# Fitting a nanobody to the helical face of a Bacillales ABM domain

This site on an ABM domain-containing protein from Bacillales posed a problem of mixed chemistry. Methionines, a proline and other nonpolar side chains lay among glutamates and an arginine on a largely helical surface, so a binder had to cover greasy patches without burying charges unpartnered. Every structure and binding outcome described here was computed, and none was measured.

Target sequence: MSALITMALYQPHEGKEEQLNEVLRNHIKTLEAENLITSREPIRARAANGTVIEIFEWRSEQAKDAAHESPGVMRVWNEIMEIAEIKSLSSLGEANHPFPNFAPYTV

Starting nanobody: EVQLVESGGGLVQPGGSLTLSCAASGFTLSIMDIAWYRQAPGKKRELVAFITSKGTPDYMDSVKGRFTISRDNAKNSVYLQMNSLRAEDTAVYYCAAFDRETFARSWGQGTLVTVSS

Computed backbone of the complex, before any changes:
């Protein structure tokens, strides 16, 4: 049983950048409040194409699975999916670089 | 080809009830999270309710206590029971299914619900 680090990528729909920022203000807080993530400091970044990256650490695989059954977490995720597209790491041009740089992203 | 088909919409008086159905073909709903959305004329599409693959439901505050989402995996279908309908519930209702691993979404074509005297 071990912790997992996740990189979540959200590409906002055109014109939805501010709405995504507002939703993400509560995403990590919600995970923390439900004791689903460790105390490792999350990182938020933005790629050149506007995709937002959130990096955080699940306490365990079981915690990750439990997030999918949490109404509070699912509300946040459904809201994100309405205003953004969930993307793979390979969708980023930066992924072709051995030392990729990203702008800091503030919620 | 994979398809979601909504049905059960129609004209109903305020205070009435309708049951919406979302039936899948070409893929299995039991491993998908399913959401109902609605879009009223001139408004943005909004989430109404969802049910996880393990059967955990949730509802937006505007419908809580009046709507019930359920799934019947044997029929590869999800239902939205709508009670105590109000004029503001008038909208096209869509179901959407998404894969938990990939977040890929499949949409239905929508079914119209009109609540009017």
């Amino acid at each position: 049983m071990s912790a997992l680090i996740t990189m979540a990528l959200y590409q906002p729909h055109e014109g939805k950048e501010e709405q995504l920022n507002e939703v993400l203000r509560n995403h990590i807080k919600t995970l923390e409040a439900e004791n689903l993530i460790t105390s490792r400091e999350p990182i938020r970044a933005r790629a050149a194409n506007g995709t937002v990256i959130e990096i955080f650490e699940w306490r365990s695989e079981q915690a990750k699975d439990a997030a999918h059954e949490s109404p509070g977490v699912m509300r946040v995720w459904n809201e994100i999916m309405e205003i953004a597209e969930i993307k793979s790491l390979s969708s980023l041009g930066e992924a072709n670089h051995p030392f990729p740089n990203f702008a800091p992203y503030t919620v | 080809e994979v398809q979601l088909v909504e049905s059960g919409g129609g004209l109903v008086q305020p205070g009435g009830s309708l049951t919406l159905s979302c039936a899948a073909s070409g893929f299995t709903l039991s491993i998908m999270d399913i959401a109902w959305y609605r879009q009223a004329p001139g408004k943005k599409r909004e989430l109404v309710a969802f049910i996880t693959s393990k059967g955990t439901p949730d509802y937006m505050d505007s419908v809580k206590g009046r709507f019930t989402i359920s799934r019947d995996n044997a029929k590869n279908s999800v239902y939205l029971q709508m009670n105590s309908l109000r004029a503001e519930d008038t909208a096209v209702y869509y179901c959407a299914a998404f894969d938990r691993e990939t977040f890929a979404r499949s949409w239905g074509q929508g079914t119209l619900v009109t609540v009017s005297s």

Numbering runs sequentially along each chain and follows no antibody scheme. Residues belong to the nanobody unless marked as the target's. Each mutant was built on and compared with the current lead, initially the starting nanobody.

## CDR2, CDR3 and the helical surface

The first mutant was K54→V + R105→N. In CDR2, K54 had rested against target E69. In CDR3, R105 had lain along target M81, hydrogen-bonded to its backbone and formed a salt bridge with target E82. The pair was predicted to impair binding. No reliable model of the complex emerged, but asparagine is short and neutral, and probably could not replace arginine's reach or charge.

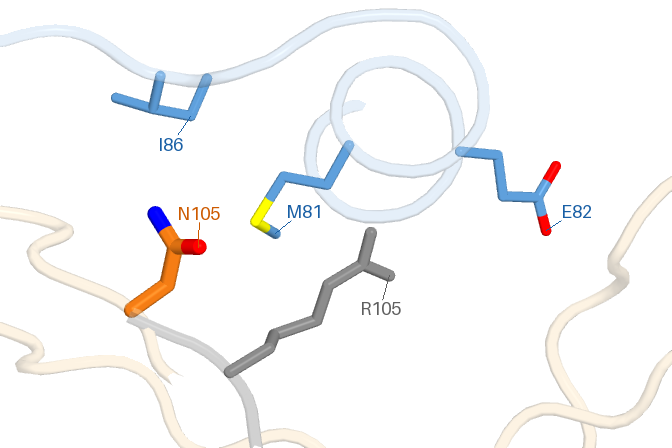
R105→N beside target M81, E82 and I86, with the old side chain gray, the new one orange and target residues blue. Only one of the repeated predictions is pictured each time, with dashes for its possible hydrogen bonds; some don't hold up in repeat predictions, and the text doesn't count them.

T56→H + D58→L + F103→D altered both loops. T56 had hydrogen-bonded to target E69, D58 had touched target P71 and paired with target R75, and F103 had covered target M81 and I86. The calculation strongly disfavored this mutant and left its placement uncertain. A carboxylate facing nonpolar side chains and the loss of a salt bridge were both plausible costs.

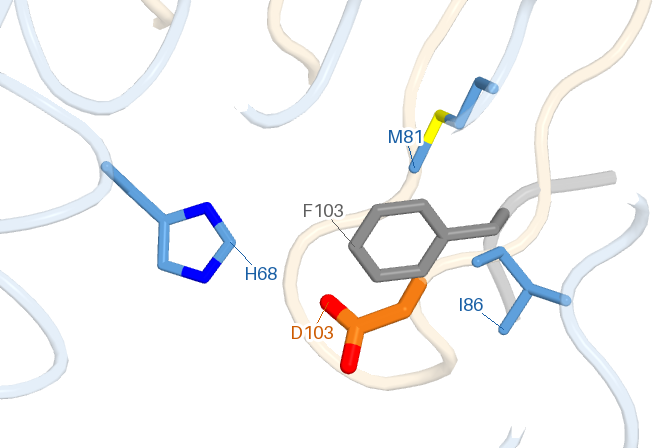
F103→D with target H68, M81 and I86.

T56→N + F103→A again changed the threonine bonded to target E69 and the ring over target M81 and I86. Predicted binding was reduced. The new contacts could not be assigned, though alanine would be expected to leave much of that nonpolar patch uncovered.

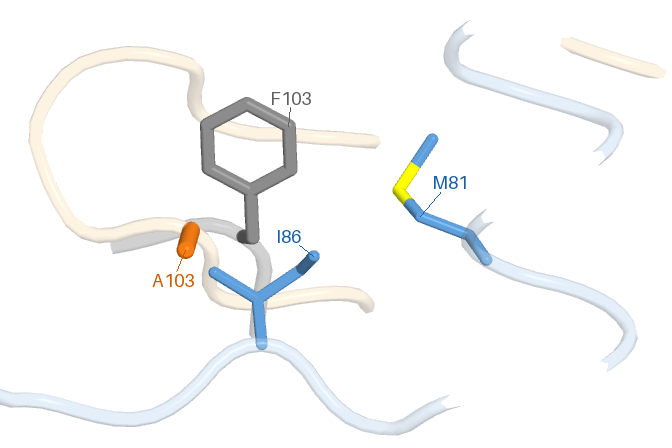
F103→A with target M81 and I86.

In A35→L + F50→D + K54→I, the CDR1 alanine had only grazed target N78, F50 had lain against target P71 and M74, and K54 had met target E69. The combination was predicted to be highly deleterious and gave no dependable structure. Aspartate likely suited the proline and methionine poorly, and the larger leucine may have added crowding.

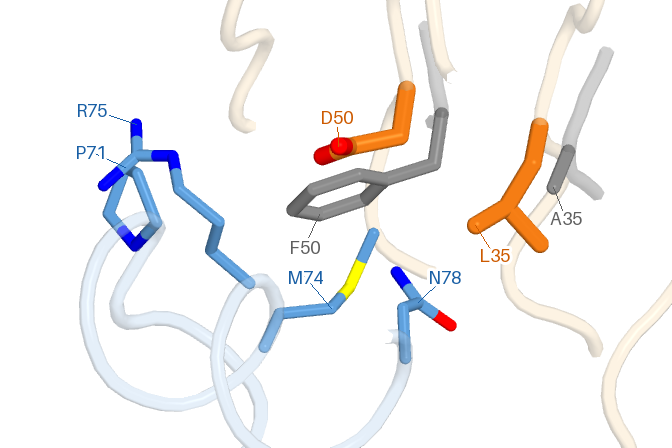
F50→D and A35→L near target P71, M74, R75 and N78.

F50→W + T56→S + R100→L replaced the ring on target P71 and M74 and two partners of target E69. R100, in CDR3, had formed a salt bridge with that glutamate while touching and hydrogen-bonding to target H68. The mutant was expected to reduce affinity. Its geometry was unresolved, but leucine can make neither of arginine's polar interactions, and tryptophan may have been too bulky.

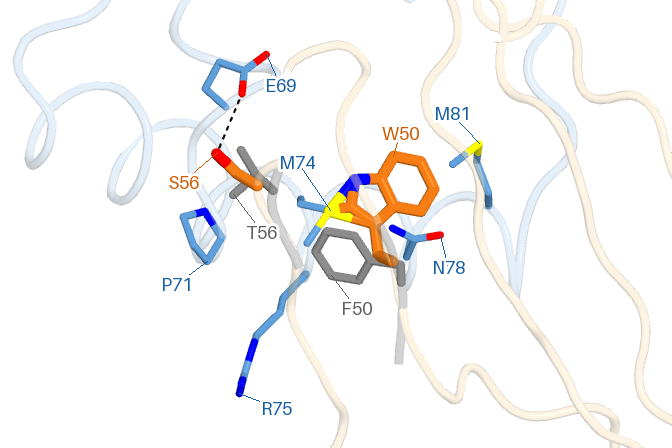
F50→W and T56→S among target E69, P71, M74, R75, N78 and M81.

Y59→F + F103→A + R105→Y involved a tyrosine with a backbone hydrogen bond to target R75, the ring on target M81 and I86, and the arginine spanning target M81 and E82. Predicted binding was greatly reduced, with no trustworthy arrangement of the two proteins. Because a backbone bond does not require tyrosine's hydroxyl, the two CDR3 mutations seemed the likelier cause.

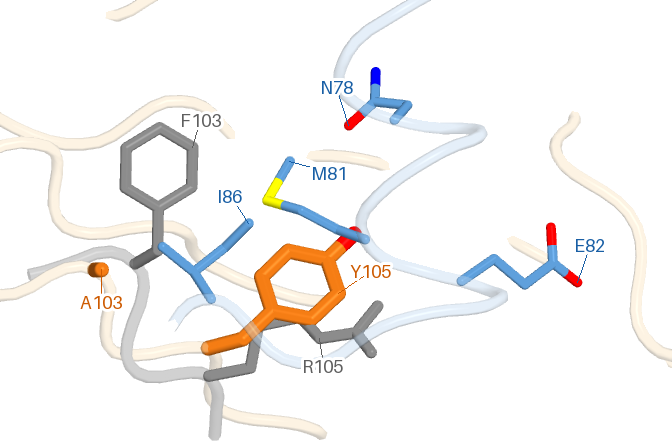
R105→Y and F103→A with target N78, M81, E82 and I86.

## Around target E69, M81 and the adjoining strand

S53→L + K54→R + F98→L changed a serine with no stable target contact, the lysine against target E69 and a CDR3 ring on target M81. The calculation strongly favored this mutant, which became the current lead. L53 brushed target E69, R54 lay against it, L98 kept the contact with target M81, and R100 gained a hydrogen bond to the backbone of target H68. The smaller L98 may have let CDR3 settle more closely, but these modest shifts did not explain so large a gain or single out one mutation.

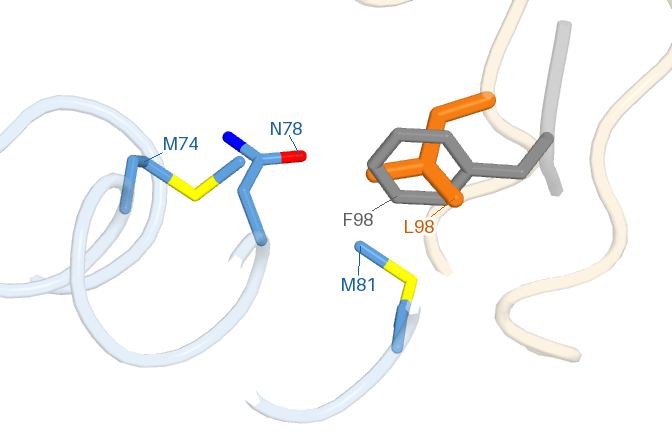
F98→L with target M74, N78 and M81.

L53→I + A104→K exchanged the leucine skimming target E69 and a CDR3 alanine that had no consistent partner. It was predicted to improve binding and was carried forward. I53 remained peripheral, K104 formed a salt bridge with target E85 on the strand, and R54 gained a backbone hydrogen bond to target E69. Pairing an acid at the edge of the site was the simplest explanation, although the lysine was not tested alone.

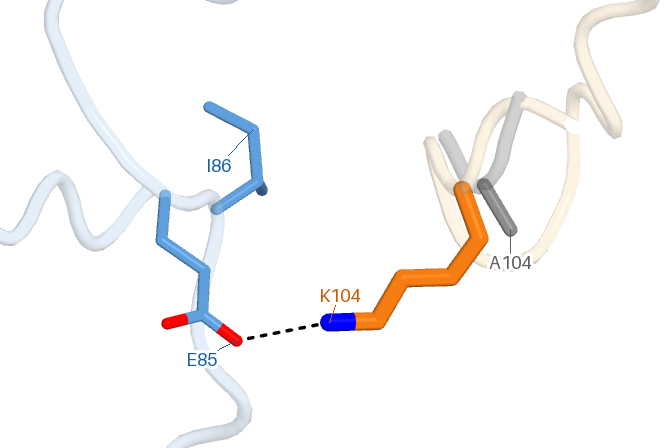
A104→K with target E85 and I86.

R54→Y + R100→S replaced both arginines at target E69. R54 had supplied packing and a backbone hydrogen bond, while R100 had supplied the salt bridge and also held target H68. The pair was expected to reduce affinity sharply, and no bound arrangement could be trusted. Removing two positive charges beside a glutamate was probably costly, especially as serine could hardly reach the partners of R100.

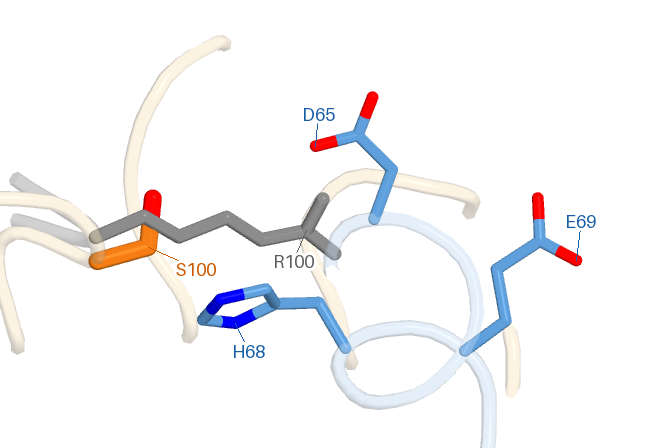
R100→S with target D65, H68 and E69.

## CDR1 and the CDR2 face

L29→I + M32→Y + P57→T changed two CDR1 residues and one in CDR2, none in regular contact with the target. The set was predicted to be beneficial and became the current lead. The new side chains made no steady contacts either, while framework Y37 lost its packing against target E82 and Y59 lost its backbone bond to target R75. The contacts did not explain the gain, which may have come from loop shape.

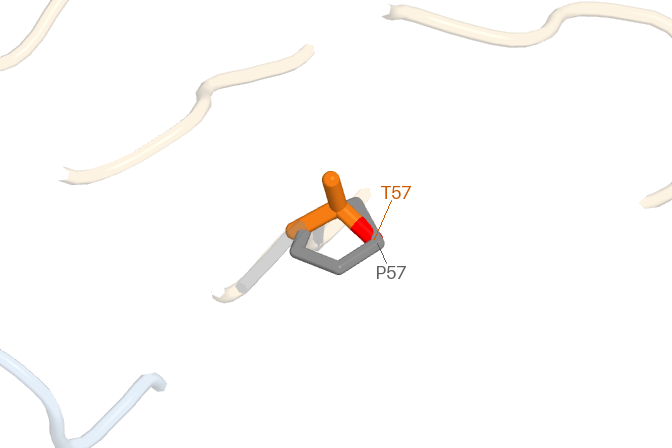
P57→T, with no target residue close enough to be drawn.

D33→Y + F50→M + R54→N removed a CDR1 negative charge near target E69, the ring on target P71 and M74, and an arginine lying against target E69. It was disfavored by the calculation. Y33 touched target M74 and hydrogen-bonded to target N78, while M50 and N54 kept their predecessors' contacts. I53 gained a backbone bond to target E69, but T56 lost its bond there, and R100 traded its bonds to target H68 and E69 for a salt bridge with target D65. Disturbing that polar network may have outweighed the additions.

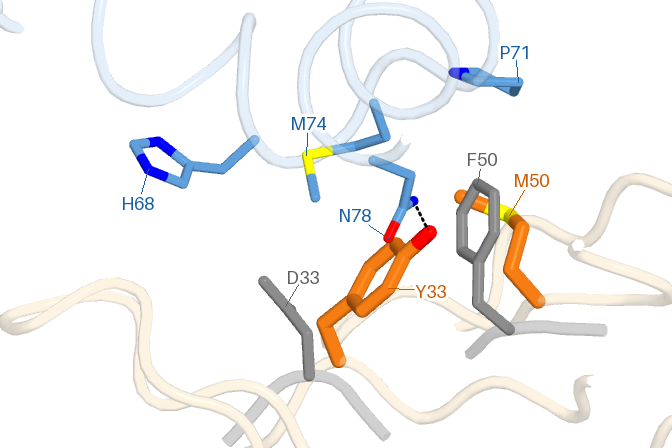
F50→M and D33→Y with target H68, P71, M74 and N78.

In R54→K + D58→F + Y59→D, the arginine had engaged target E69, the aspartate had met target P71 and R75, and the tyrosine had just reached target R75. Predicted binding was essentially unchanged, and the current lead was retained. K54 kept the packing without the backbone bond, and D59 stayed marginal. F58 spread over target P71, M74 and R75, while F50 lost touch with that proline and framework M60 met that arginine. Broader packing may have compensated for the missing salt bridge.

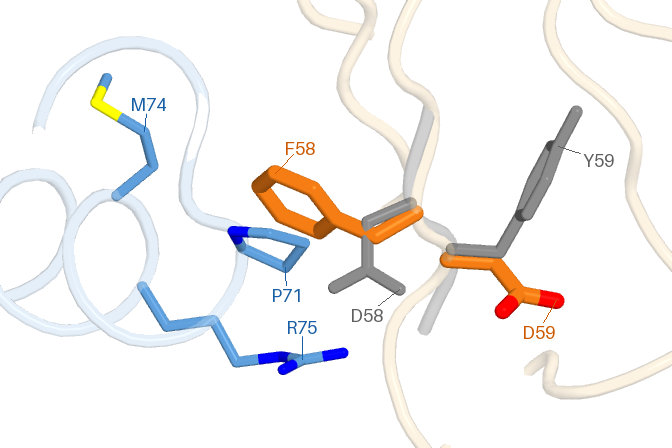
D58→F and Y59→D with target P71, M74 and R75.

## Position 103 and the patch around target W77

T57→I + F103→M changed a threonine with no stable target contact and the ring that, in the current lead, touched target H68, W77, M81 and I86. The pair was predicted to be neutral and was not adopted. I57 found no partner, and M103 touched only target W77 and I86. A long, flexible nonpolar side chain apparently covered enough of the patch.

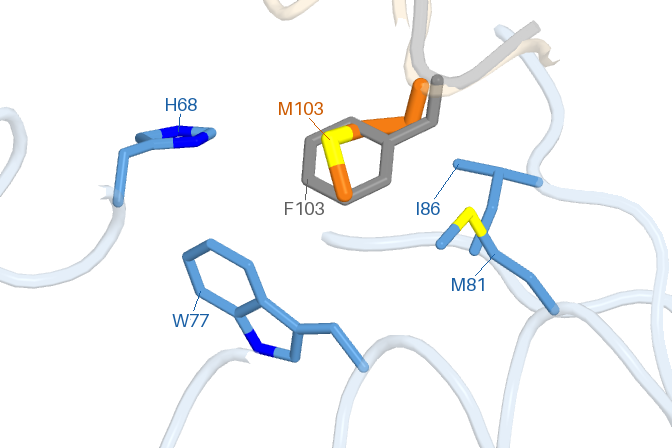
F103→M with target H68, W77, M81 and I86.

D58→Y + R100→T + F103→I replaced the same ring along with the salt-bridge partners of target R75 and E69. It was predicted to impair binding severely. Y58 lay against target R75 and hydrogen-bonded to it, but T100 merely touched target H68, I103 reached only target I86, and K104 lost its bridge to target E85. Lost charge pairing and thinner nonpolar coverage probably acted together.

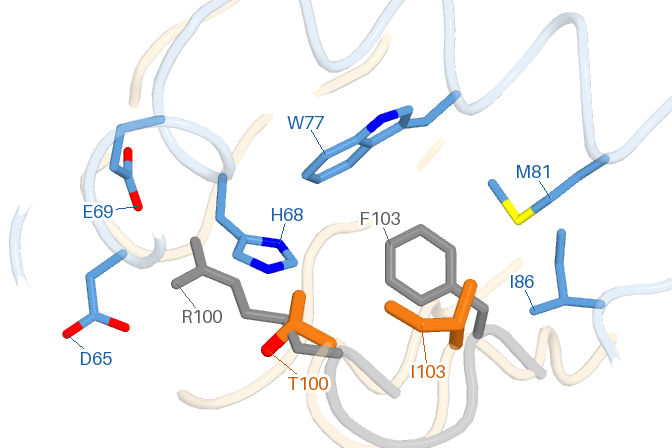
F103→I and R100→T with target D65, H68, E69, W77, M81 and I86.

F50→Y + D58→L + F103→M altered the ring on target P71 and M74, the aspartate paired with target R75, and the ring beside target W77. The mutant was expected to reduce affinity. Y50 shifted to target M74 and N78, L58 met target M74 and R75, and M103 touched target M81 and I86. R54 lost its backbone bond, and framework K44 approached the like charge of target K16. Since M103 had been tolerated before, the CDR2 mutations, which both gave up target P71, were the likelier cause.

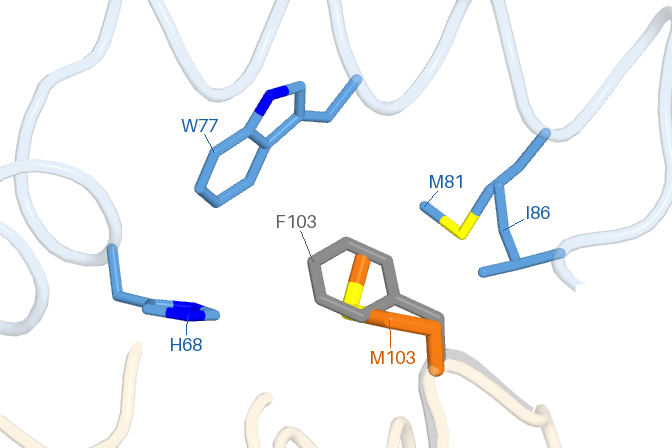
F103→M beside target H68, W77, M81 and I86.

T28→S + R54→L + F103→M changed a CDR1 threonine without a regular partner, the arginine against target E69, and the ring on target H68, W77, M81 and I86. Predicted binding was about the same, so the current lead stood. S28 made no stable contact, L54 preserved both the packing and the backbone bond at target E69, and M103 covered target W77, M81 and I86. This suggested that position 54 did not require a positive charge.

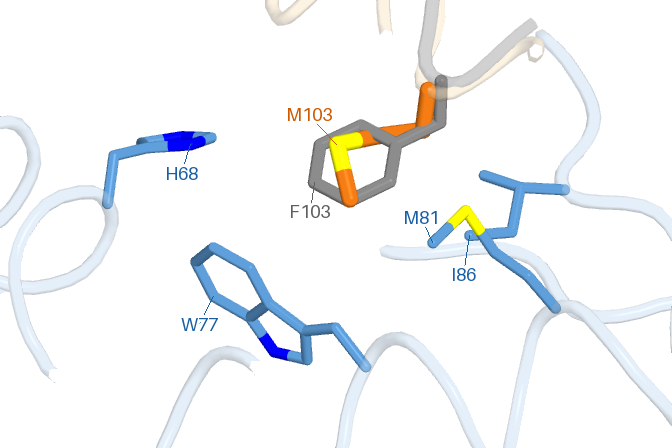
F103→M shown with target H68, W77, M81 and I86.

## The whole interface

The best design was the lead established by the tenth mutant, carrying L29→I + M32→Y + S53→I + K54→R + P57→T + F98→L + A104→K. Its predicted binding was greatly improved over the starting nanobody, and its interface was modelled with confidence.

Final sequence: EVQLVESGGGLVQPGGSLTLSCAASGFTISIYDIAWYRQAPGKKRELVAFITIRGTTDYMDSVKGRFTISRDNAKNSVYLQMNSLRAEDTAVYYCAALDRETFKRSWGQGTLVTVSS

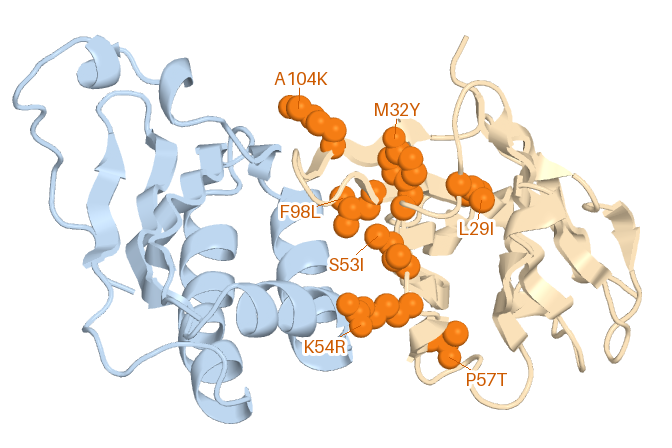
The final complex, with the target pale blue, the nanobody pale orange and side chains that differ from the start as orange spheres.

The predictions favored nonpolar packing bordered by matched charges, although every mutant combined several mutations and individual preferences remain inferences. The packing came from F50 on target P71 and M74, L98 on target M81, and F103 across target H68, W77, M81 and I86. Methionine could stand in at 103, whereas alanine, aspartate and isoleucine appeared there only in disfavored mutants, as did every replacement of F50.

Around that center, the calculation favored R100 at target H68 and E69, R105 at target M81 and E82, and K104 at target E85. T52 and T56 offered hydrogen bonds to target E69, while framework Y37 and L47 met target N78 and R45 paired with target E82. D58 paired with target R75, though phenylalanine was tolerated there in one combination. Position 54 accepted arginine, lysine or leucine.

Above all, the predictions argued against putting a carboxylate on the nonpolar patches, cutting back the side chain at 103, or giving up the long, positively charged arginines at 100 and 105.